The target is a bacterial DNA polymerase, or possibly one domain of it.

Target sequence: MNQPIVWVHGDCLSPKNPALQEYANAPAVWVWDDALITEWQLSLKRLTFIYECLLELPVVIRRGDVAQEILAFSQEHNANLVVTAASPSPRFNDICKQIEHSVAVEVLEVEPFFEYDGYIDLKRFSRYWKVAEKYVFE

Starting binder sequence: NEEEEEERREVMRELEKVLKRIAKLYGGSGEDSEEEVKFTLKRAKKLDFKKLLQLFDFFKEIAPFLEQKQQQ

The predicted pose of the binder on its target:
Amino acid sequence: MNQPIVWVHGDCLSPKNPALQEYANAPAVWVWDDALITEWQLSLKRLTFIYECLLELPVVIRRGDVAQEILAFSQEHNANLVVTAASPSPRFNDICKQIEHSVAVEVLEVEPFFEYDGYIDLKRFSRYWKVAEKYVFE
Amino acid sequence: NEEEEEERREVMRELEKVLKRIAKLYGGSGEDSEEEVKFTLKRAKKLDFKKLLQLFDFFKEIAPFLEQKQQQ
């Protein structure tokens, strides 16, 4: 029986993450993206918020090159599948392509929030990877 | 109890020092980074001691990493 791993990222940082729910017994990993940390994308407020969320999730926390850390985690668990929630970010797509050279990736669609829940979640969970949008003044 | 509360106060002081180191790296990125340090400290005060230590260890780990990358 193949054992999947779950990749949790900042665009779906919730216990309602479909990968966490559907694969509740699989090992799960979060990777702090060194590129985002060094490129001004994660303020102290965002780092604090993200870390608070991670303390309540069943994930192993890594830091570095996201694709490389996920592949290392998959090898540690002899996994032949990485399961993750969808993200609209081009960087997410690039990371998935890098992983797919070695391990299959299953991307699960995120259930739309109800109007009032989605509004609140959007304010609190602004897009984790804003690399496609350049911010000169934030 | 009292021993844990004293350790907690010391961790909070050390956390503040680390957060100020990180905030200096973001200096000039909008409003004073002092507000962000206060935000994090306020959230940290609400954590139980085990989680507070985990948060502190995280910031302690990334501070030198950020300092090194800024110099490159």
């Amino acid at each position: 029986m193949n054992q999947p791993i779950v990749w949790v990222h900042g665009d779906c940082l919730s216990p309602k993450n479909p990968a966490l729910q559907e694969y509740a017994n699989a090992p799960a990993v979060w990777v702090w993206d060194d590129a985002l940390i060094t490129e001004w994308q994660l303020s102290l407020k965002r780092l604090t918020f993200i870390y608070e969320c991670l303390l309540e999730l069943p994930v192993v926390i890594r830091r570095g090159d996201v694709a490389q850390e996920i592949l290392a985690f998959s090898q540690e668990h002899n996994a032949n599948l990485v399961v993750t929630a969808a993200s609209p970010s081009p960087r997410f797509n690039d990371i998935c392509k890098q992983i797919e050279h070695s391990v299959a990736v299953e991307v699960l669609e995120v259930e739309p929030f109800f109007e009032y829940d989605g509004y609140i979640d959007l304010k609190r969970f602004s897009r984790y990877w804003k690399v496609a949008e350049k911010y000169v003044f934030e | 109890n009292e021993e844990e509360e004293e350790e907690r106060r010391e961790v909070m002081r050390e956390l503040e020092k680390v957060l100020k180191r990180i905030a200096k790296l973001y200096g000039g990125s909008g409003e004073d980074s002092e507000e962000e340090v206060k935000f994090t400290l306020k959230r940290a005060k609400k954590l139980d001691f085990k989680k507070l230590l985990q948060l502190f260890d995280f910031f302690k780990e990334i501070a030198p990493f950020l300092e090194q990358k800024q110099q490159q």

All structures and effects described here were computed, and none has been confirmed by experiment.

## Trial 1: R43Y+F59L

Arg43, on the binder's second helix, lay against the target's Thr48 and formed a salt bridge with Glu52. Phe59, on the third helix, rested on the target's Leu44 and Leu47. The pair was predicted to weaken binding severely, and no reliable complex emerged. Losing a charge pair while shrinking a hydrophobic contact may have been too much, although the two costs could not be separated.

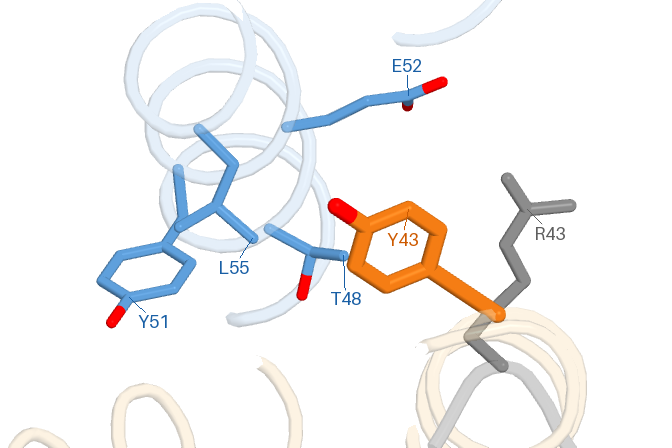
R43Y near the target's Thr48, Tyr51, Glu52 and Leu55, with the old side chain gray, the new one orange and target residues blue. Each close-up shows one of several predicted models, with close polar atoms joined by dashes; only those that persist from model to model count as bonds in the text.

## Trial 2: F39S+K51T

The binder's Phe39, on the second helix, covered the target's Lys45 and Thr48, while Lys51, on the third, touched Leu55 and paired with Glu56. This variant scored far below the parent sequence and could not be placed with confidence. Both replacements were short and polar, so they probably could supply neither the ring's surface nor the lysine's reach and charge.

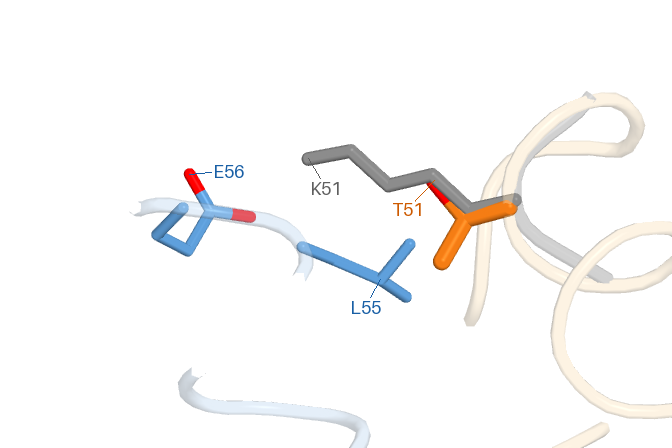
K51T near the target's Leu55 and Glu56, with the variant overlaid on the earlier pose.

## Trial 3: Q54L

Gln54, on the binder's third helix, leaned on the target's Leu55 and hydrogen-bonded to Tyr51 through its own backbone. The change left predicted affinity essentially unchanged, and the parent sequence was kept. Leucine preserved both contacts, suggesting that the glutamine's amide contributed little.

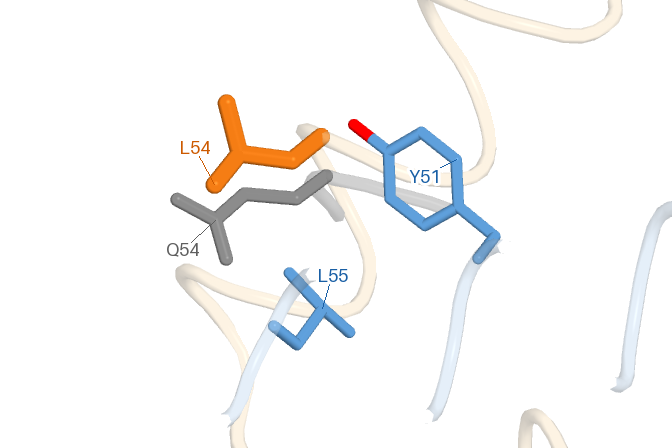
Q54L beside the target's Tyr51 and Leu55.

## Trial 4: Q54I+L55A

Here the binder's Gln54 was changed along with its neighbor Leu55, which sat against the target's Tyr51. The combination was computed to be unfavorable. Ile54 still touched the target's Leu55 but lacked the backbone hydrogen bond to Tyr51, and Ala55 offered that ring only a methyl group. Farther away, the binder's Glu36 lost its bond to the target's Lys45 backbone. A looser fit around Tyr51 was a plausible cause.

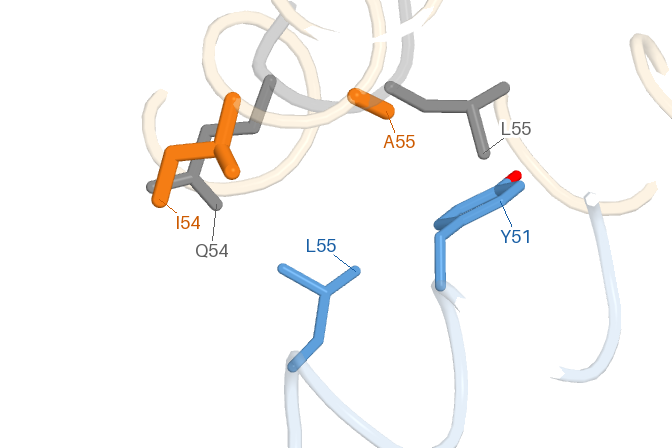
Q54I+L55A beside the target's Tyr51 and Leu55.

## Trial 5: F39Q+F58M

Two binder rings were replaced: Phe39, over the target's Lys45 and Thr48, and Phe58, on the third helix against Trp32 and Tyr51. The variant underperformed in silico. Gln39 found no stable partner, and Met58 kept Tyr51, adding a backbone hydrogen bond to it, but traded Trp32 for Ile61. Hydrogen bonds to the target's Leu42 and Leu44 backbone also disappeared. Flexible side chains seemed poor substitutes for these broad, rigid rings.

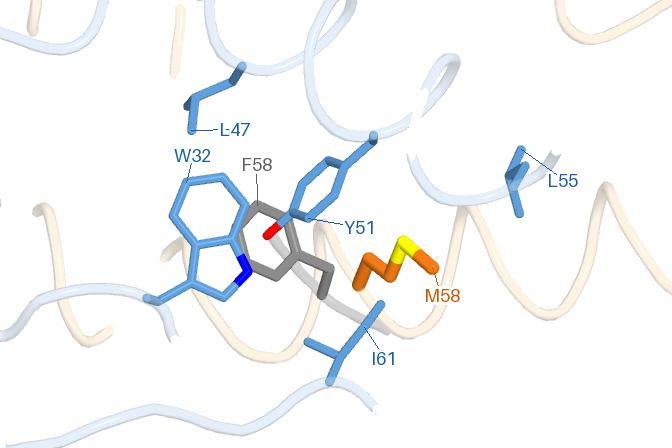
F58M among the target's Trp32, Leu47, Tyr51, Leu55 and Ile61.

## Trial 6: S29F+E36Y

Ser29, in a binder loop, made no lasting contact with the target. Glu36, on the second helix, nestled against the target's Leu44 and Lys45 and hydrogen-bonded to the backbone of both. The changes were expected to reduce affinity sharply, with no dependable pose. Tyrosine probably could not reproduce that close polar fit, though the new ring in the loop may also have interfered.

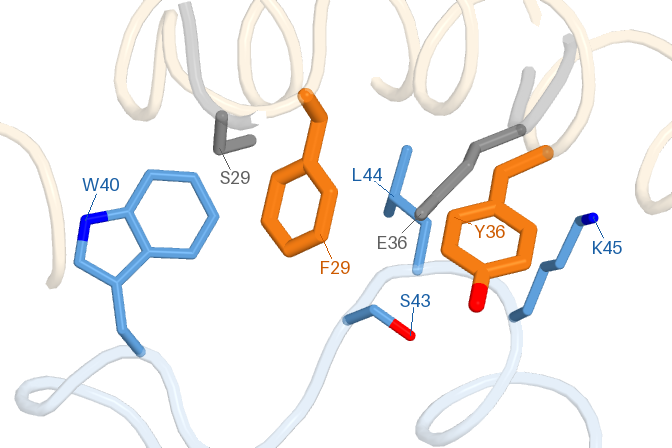
S29F+E36Y near the target's Trp40, Ser43, Leu44 and Lys45, with the variant overlaid on the earlier pose.

## Trial 7: F58I

The binder's Phe58, in contact with the target's Trp32 and Tyr51, was now changed alone. Isoleucine was predicted to weaken binding. Like methionine before it, it touched Tyr51 and Ile61 but missed Trp32, and the bond from the binder's Glu36 to the Lys45 backbone was lost as well. Hydrophobicity alone apparently did not suffice where phenylalanine had spanned the two target rings.

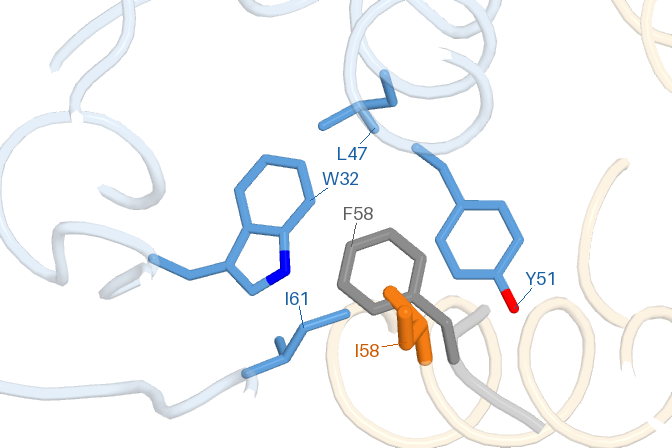
F58I among the target's Trp32, Leu47, Tyr51 and Ile61.

## Trial 8: Q70A

Gln70, near the end of the binder's third helix, had no persistent target contact. The alanine variant scored above the parent sequence and took its place. Ala70 had no steady partner either, so contacts did not explain the gain. Alanine's preference for helices may have steadied this end of the binder.

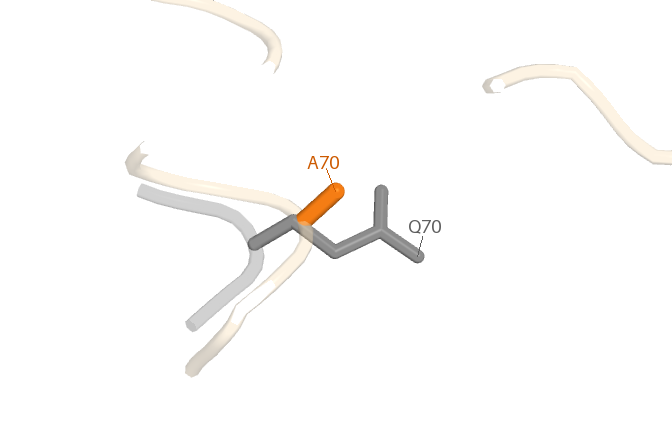
Q70A, with no target residue close enough to be drawn.

## Trial 9: F58W+F65Q

On the binder's third helix, Phe58 met the target's Trp32 and Tyr51, and Phe65 lay across Asp34, Thr38 and Arg63. This pair was computed to be strongly unfavorable and gave no trustworthy complex. Tryptophan may have been too large for its site, or glutamine too polar to replace the packing of Phe65, or both.

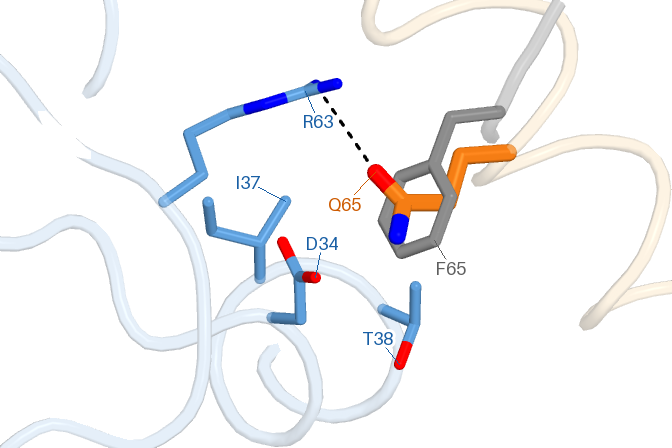
F65Q near the target's Asp34, Ile37, Thr38 and Arg63.

## Trial 10: E36D+L55Y

The binder's Glu36 bonded to the backbone of the target's Leu44 and Lys45, and binder Leu55 touched the target's Tyr51. Changing both was expected to reduce affinity. Asp36 formed a salt bridge with Lys45 but lost the backbone bonds. Tyr55 added a hydrogen bond to the target's Glu52, while the binder's Gln54 came away from the target's Leu55. The new polar contacts apparently did not compensate, hinting that reach mattered more than charge at position 36.

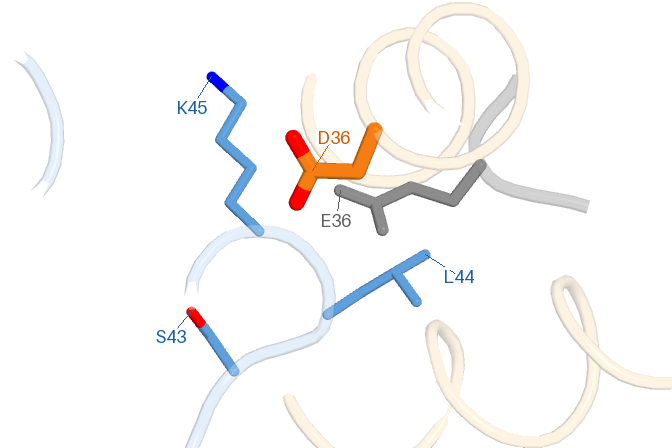
E36D beside the target's Ser43, Leu44 and Lys45.

## Trial 11: R43H

This trial isolated the binder's Arg43, which lay on the target's Thr48 and paired with Glu52. Histidine underperformed in silico by a wide margin. It still touched both residues, but a hydrogen bond replaced the salt bridge, and the binder's Lys51 lost its own bridge to Glu56. Together with the first trial, this suggested that the acidic patch needed a long, positively charged partner.

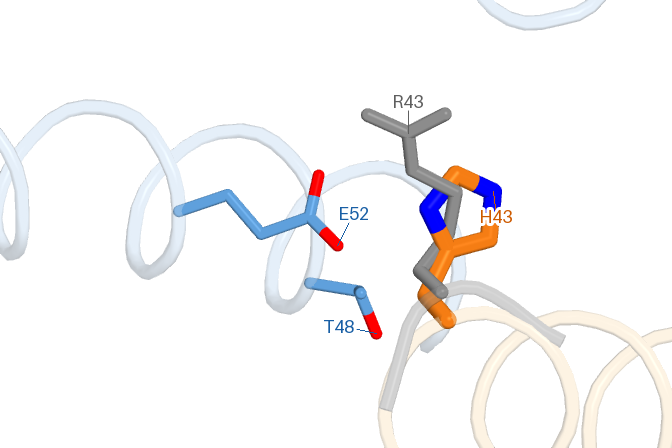
R43H beside the target's Thr48 and Glu52.

## Trial 12: F39A+L47M

Binder Phe39 covered the target's Lys45 and Thr48, and binder Leu47, in the loop before the third helix, touched the target's Leu55. The variant scored below the parent sequence. Met47 reached Glu52 as well as Leu55, but Ala39 made no steady contact. Despite some new packing along the third helix, the binder lost hydrogen bonds to the target's Thr48 and Leu44 backbone. As before, removing the ring at position 39 may have unseated the second helix.

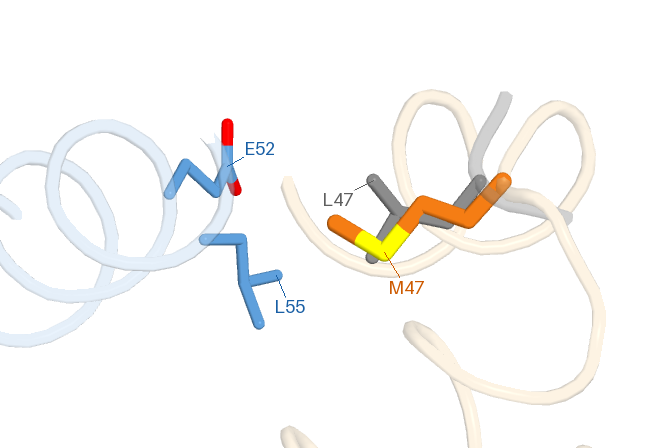
L47M beside the target's Glu52 and Leu55.

## Trial 13: Q54I+E61W

The binder's Gln54 touched the target's Tyr51 and Leu55, with a backbone hydrogen bond to the former. Glu61, farther along the third helix, only grazed the target's Arg63 in this parent sequence. The changes were predicted to weaken binding greatly, leaving the pose uncertain. Ile54 had allowed a defined complex in trial 4, so suspicion fell more on the bulky, uncharged Trp61, though it was never tested alone.

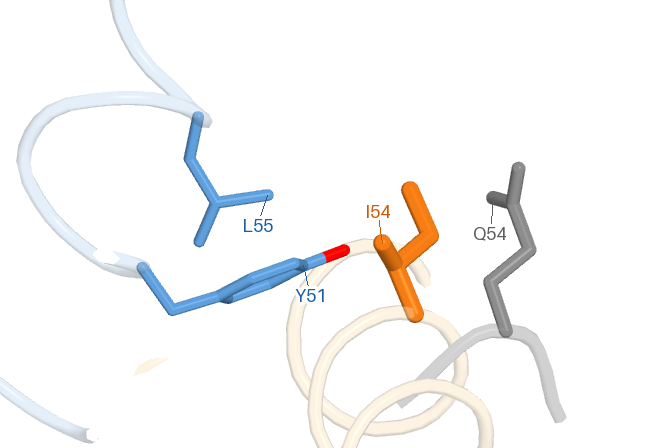
Q54I near the target's Tyr51 and Leu55.

## Trial 14: E36Q+T40S

On the binder's second helix, Glu36 held the backbone of the target's Leu44 and Lys45, and Thr40 touched and hydrogen-bonded to Thr48. The pair was computed to be favorable and was carried forward. Gln36 and Ser40 retained all these interactions, although the binder's Phe39 slipped off Thr48. The contacts gave no clear reason for the gain, but they showed that a neutral side chain of glutamate's length could keep the modelled backbone bonds.

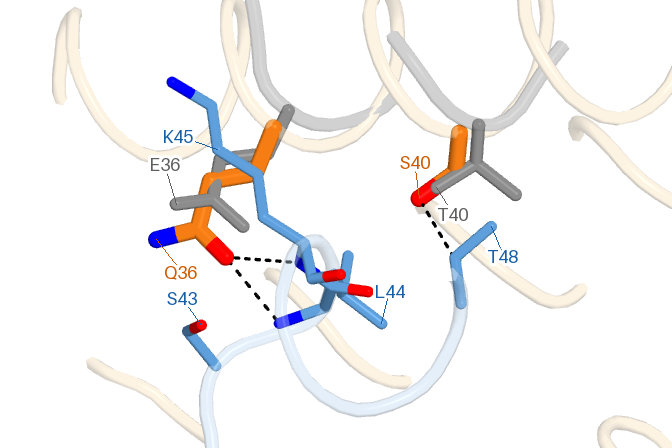
E36Q+T40S beside the target's Ser43, Leu44, Lys45 and Thr48.

## Trial 15: F39W+Q54R

The binder's Phe39 now touched only the target's Lys45, while Gln54 leaned on Leu55 and made its backbone bond to Tyr51. These changes were expected to enhance affinity, and both entered the parent sequence. Trp39 covered Thr48 as well as Lys45. Arg54 kept the backbone bond and lay against both Tyr51 and Leu55. The broader ring and the longer side chain each plausibly buried more surface, but their shares of the gain were unknown.

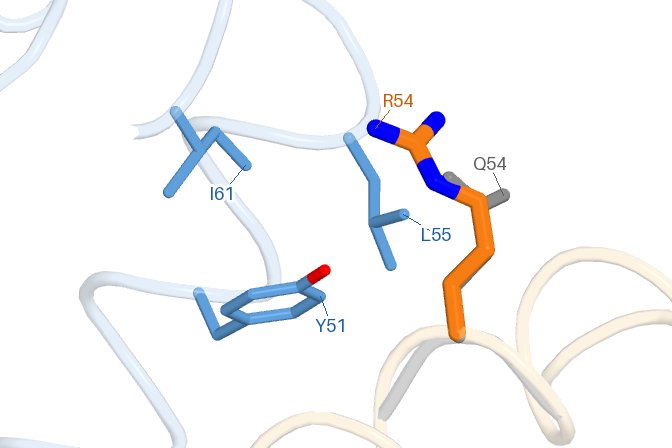
Q54R near the target's Tyr51, Leu55 and Ile61, with the old binder overlaid on the new pose.

## Trial 16: I62Y+F65Y

Ile62, on the binder's third helix, just brushed the target's Leu47 and Arg63, and Phe65 rested on Asp34, Thr38 and Arg63. The double tyrosine variant underperformed in silico. Tyr62 reached Trp32, Ile37 and Arg63, while Tyr65 hydrogen-bonded to Asp34 but left Thr38. The binder's Tyr26 also lost touch with the target's Leu44. The added bulk may have shifted the binder enough to outweigh the new contacts.

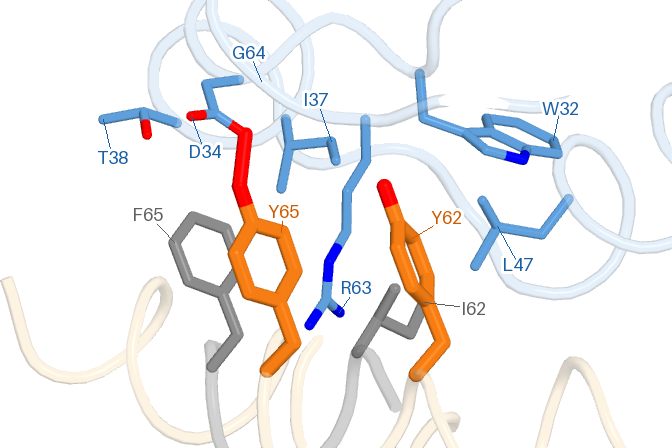
I62Y+F65Y among the target's Trp32, Asp34, Ile37, Thr38, Leu47 and Arg63.

## Trial 17: R54N+L66V

Binder Arg54 lay along the target's Tyr51 and Leu55, and Leu66, late in the third helix, sat against Ile37, Thr38 and Trp40. Shortening both was predicted to weaken binding. Asn54 kept the same partners and hydrogen-bonded to Tyr51, but Val66 only skimmed Ile37. The binder's Tyr26 also moved its hydrogen bond from the target's Leu42 backbone to that of Ile37. Lost packing at position 66 seemed the likelier cause, though it was not isolated.

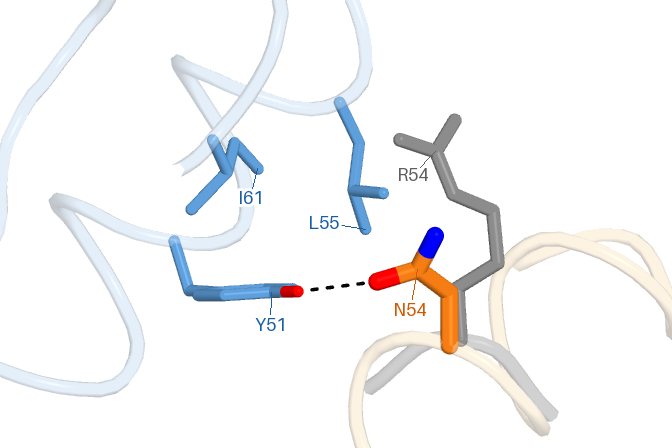
R54N near the target's Tyr51, Leu55 and Ile61.

## Trial 18: G28Y+F65L

Gly28, in the loop after the binder's first helix, had no stable target contact, and Phe65 touched the target's Asp34, Thr38 and Arg63. The variant outperformed the parent sequence in silico and replaced it. Tyr28 settled against the target's Leu44, which the binder's Tyr26 vacated, and hydrogen-bonded to its backbone. Leu65 kept only Thr38, while the binder's Lys69 gained a salt bridge with Glu39. The loop may have gained an anchor, or the smaller leucine may have let the helix end sit better.

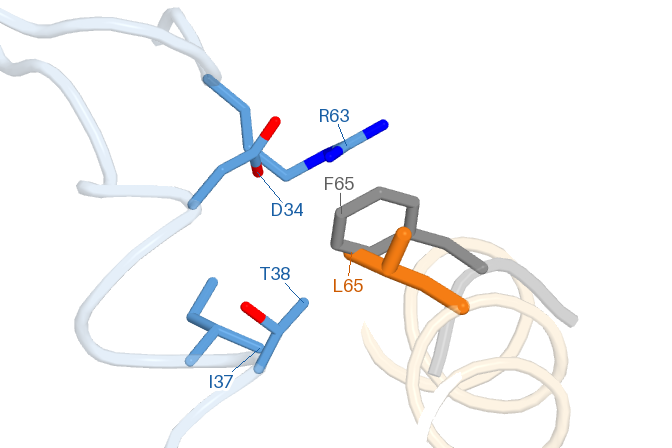
F65L near the target's Asp34, Ile37, Thr38 and Arg63.

## Trial 19: L19I

Leu19, on the binder's first helix, made only glancing contact with the target's Leu44. Isoleucine was computed to be roughly neutral and was not adopted. It packed more fully against Leu44, while the binder's Leu65 shifted from Thr38 to Arg63. A swap between similar side chains at the edge of the interface apparently mattered little.

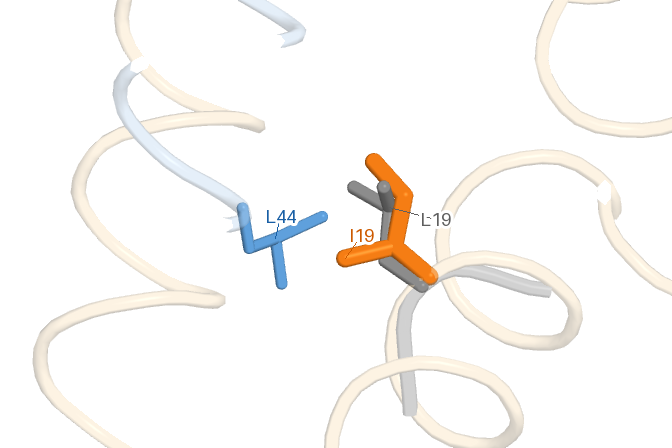
L19I beside the target's Leu44.

## What the predictions favor

The best design came from trial 18 and carried G28Y+E36Q+F39W+T40S+Q54R+F65L+Q70A. It scored far above the starting binder, with a confidently predicted interface.

Final binder sequence: NEEEEEERREVMRELEKVLKRIAKLYGYSGEDSEEQVKWSLKRAKKLDFKKLLRLFDFFKEIAPLLEQKAQQ

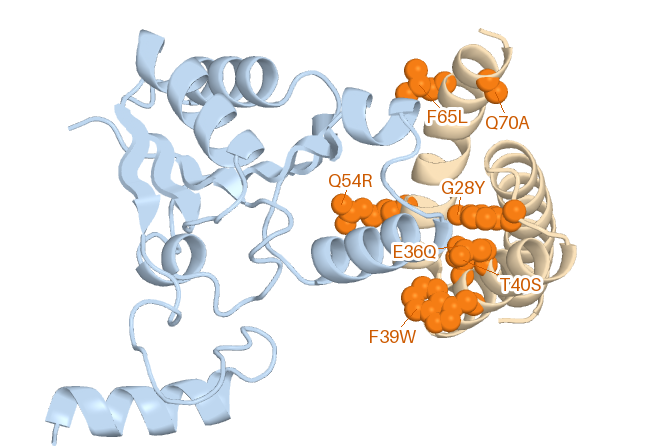
The final complex, with the target pale blue, the binder pale orange and side chains that differ from the start shown as orange spheres.

The predictions favored a binder that gripped the target's backbone from Leu42 to Lys45 and covered the helix running on to Glu56. In the final model, binder Tyr26, Tyr28 and Gln36 hydrogen-bonded to the backbone of Leu42, Leu44 and Lys45, respectively, with binder Ile22 also resting on Leu44. Position 36 appeared to need the length of glutamate or glutamine, and a small hydroxyl side chain at 40 suited the target's Thr48.

Aromatic residues were preferred at binder positions 39 and 58: tryptophan over the target's Lys45, Thr48 and Phe49, and phenylalanine against its Trp32, Leu47 and Tyr51. Binder Leu55, Phe59, Leu65 and Leu66 extended the nonpolar surface, and arginine at the more tolerant position 54 lay along the target's Tyr51 and Leu55. Long basic side chains at binder positions 43 and 51 matched the target's Glu52 and Glu56, while binder Glu35, Glu61 and Lys69 paired with Lys45, Arg63 and Glu39.

The predictions argued most directly against replacing the binder's Arg43 with histidine or Phe58 with an aliphatic residue. Less certainly, because the changes came in pairs, they disfavored losing the ring at 39, shortening 36, 51, 55, 59 or 66, and adding large rings at 36, 61 or 62. New contacts seldom helped the modelled binding when they came at the expense of the established backbone bonds and salt bridges.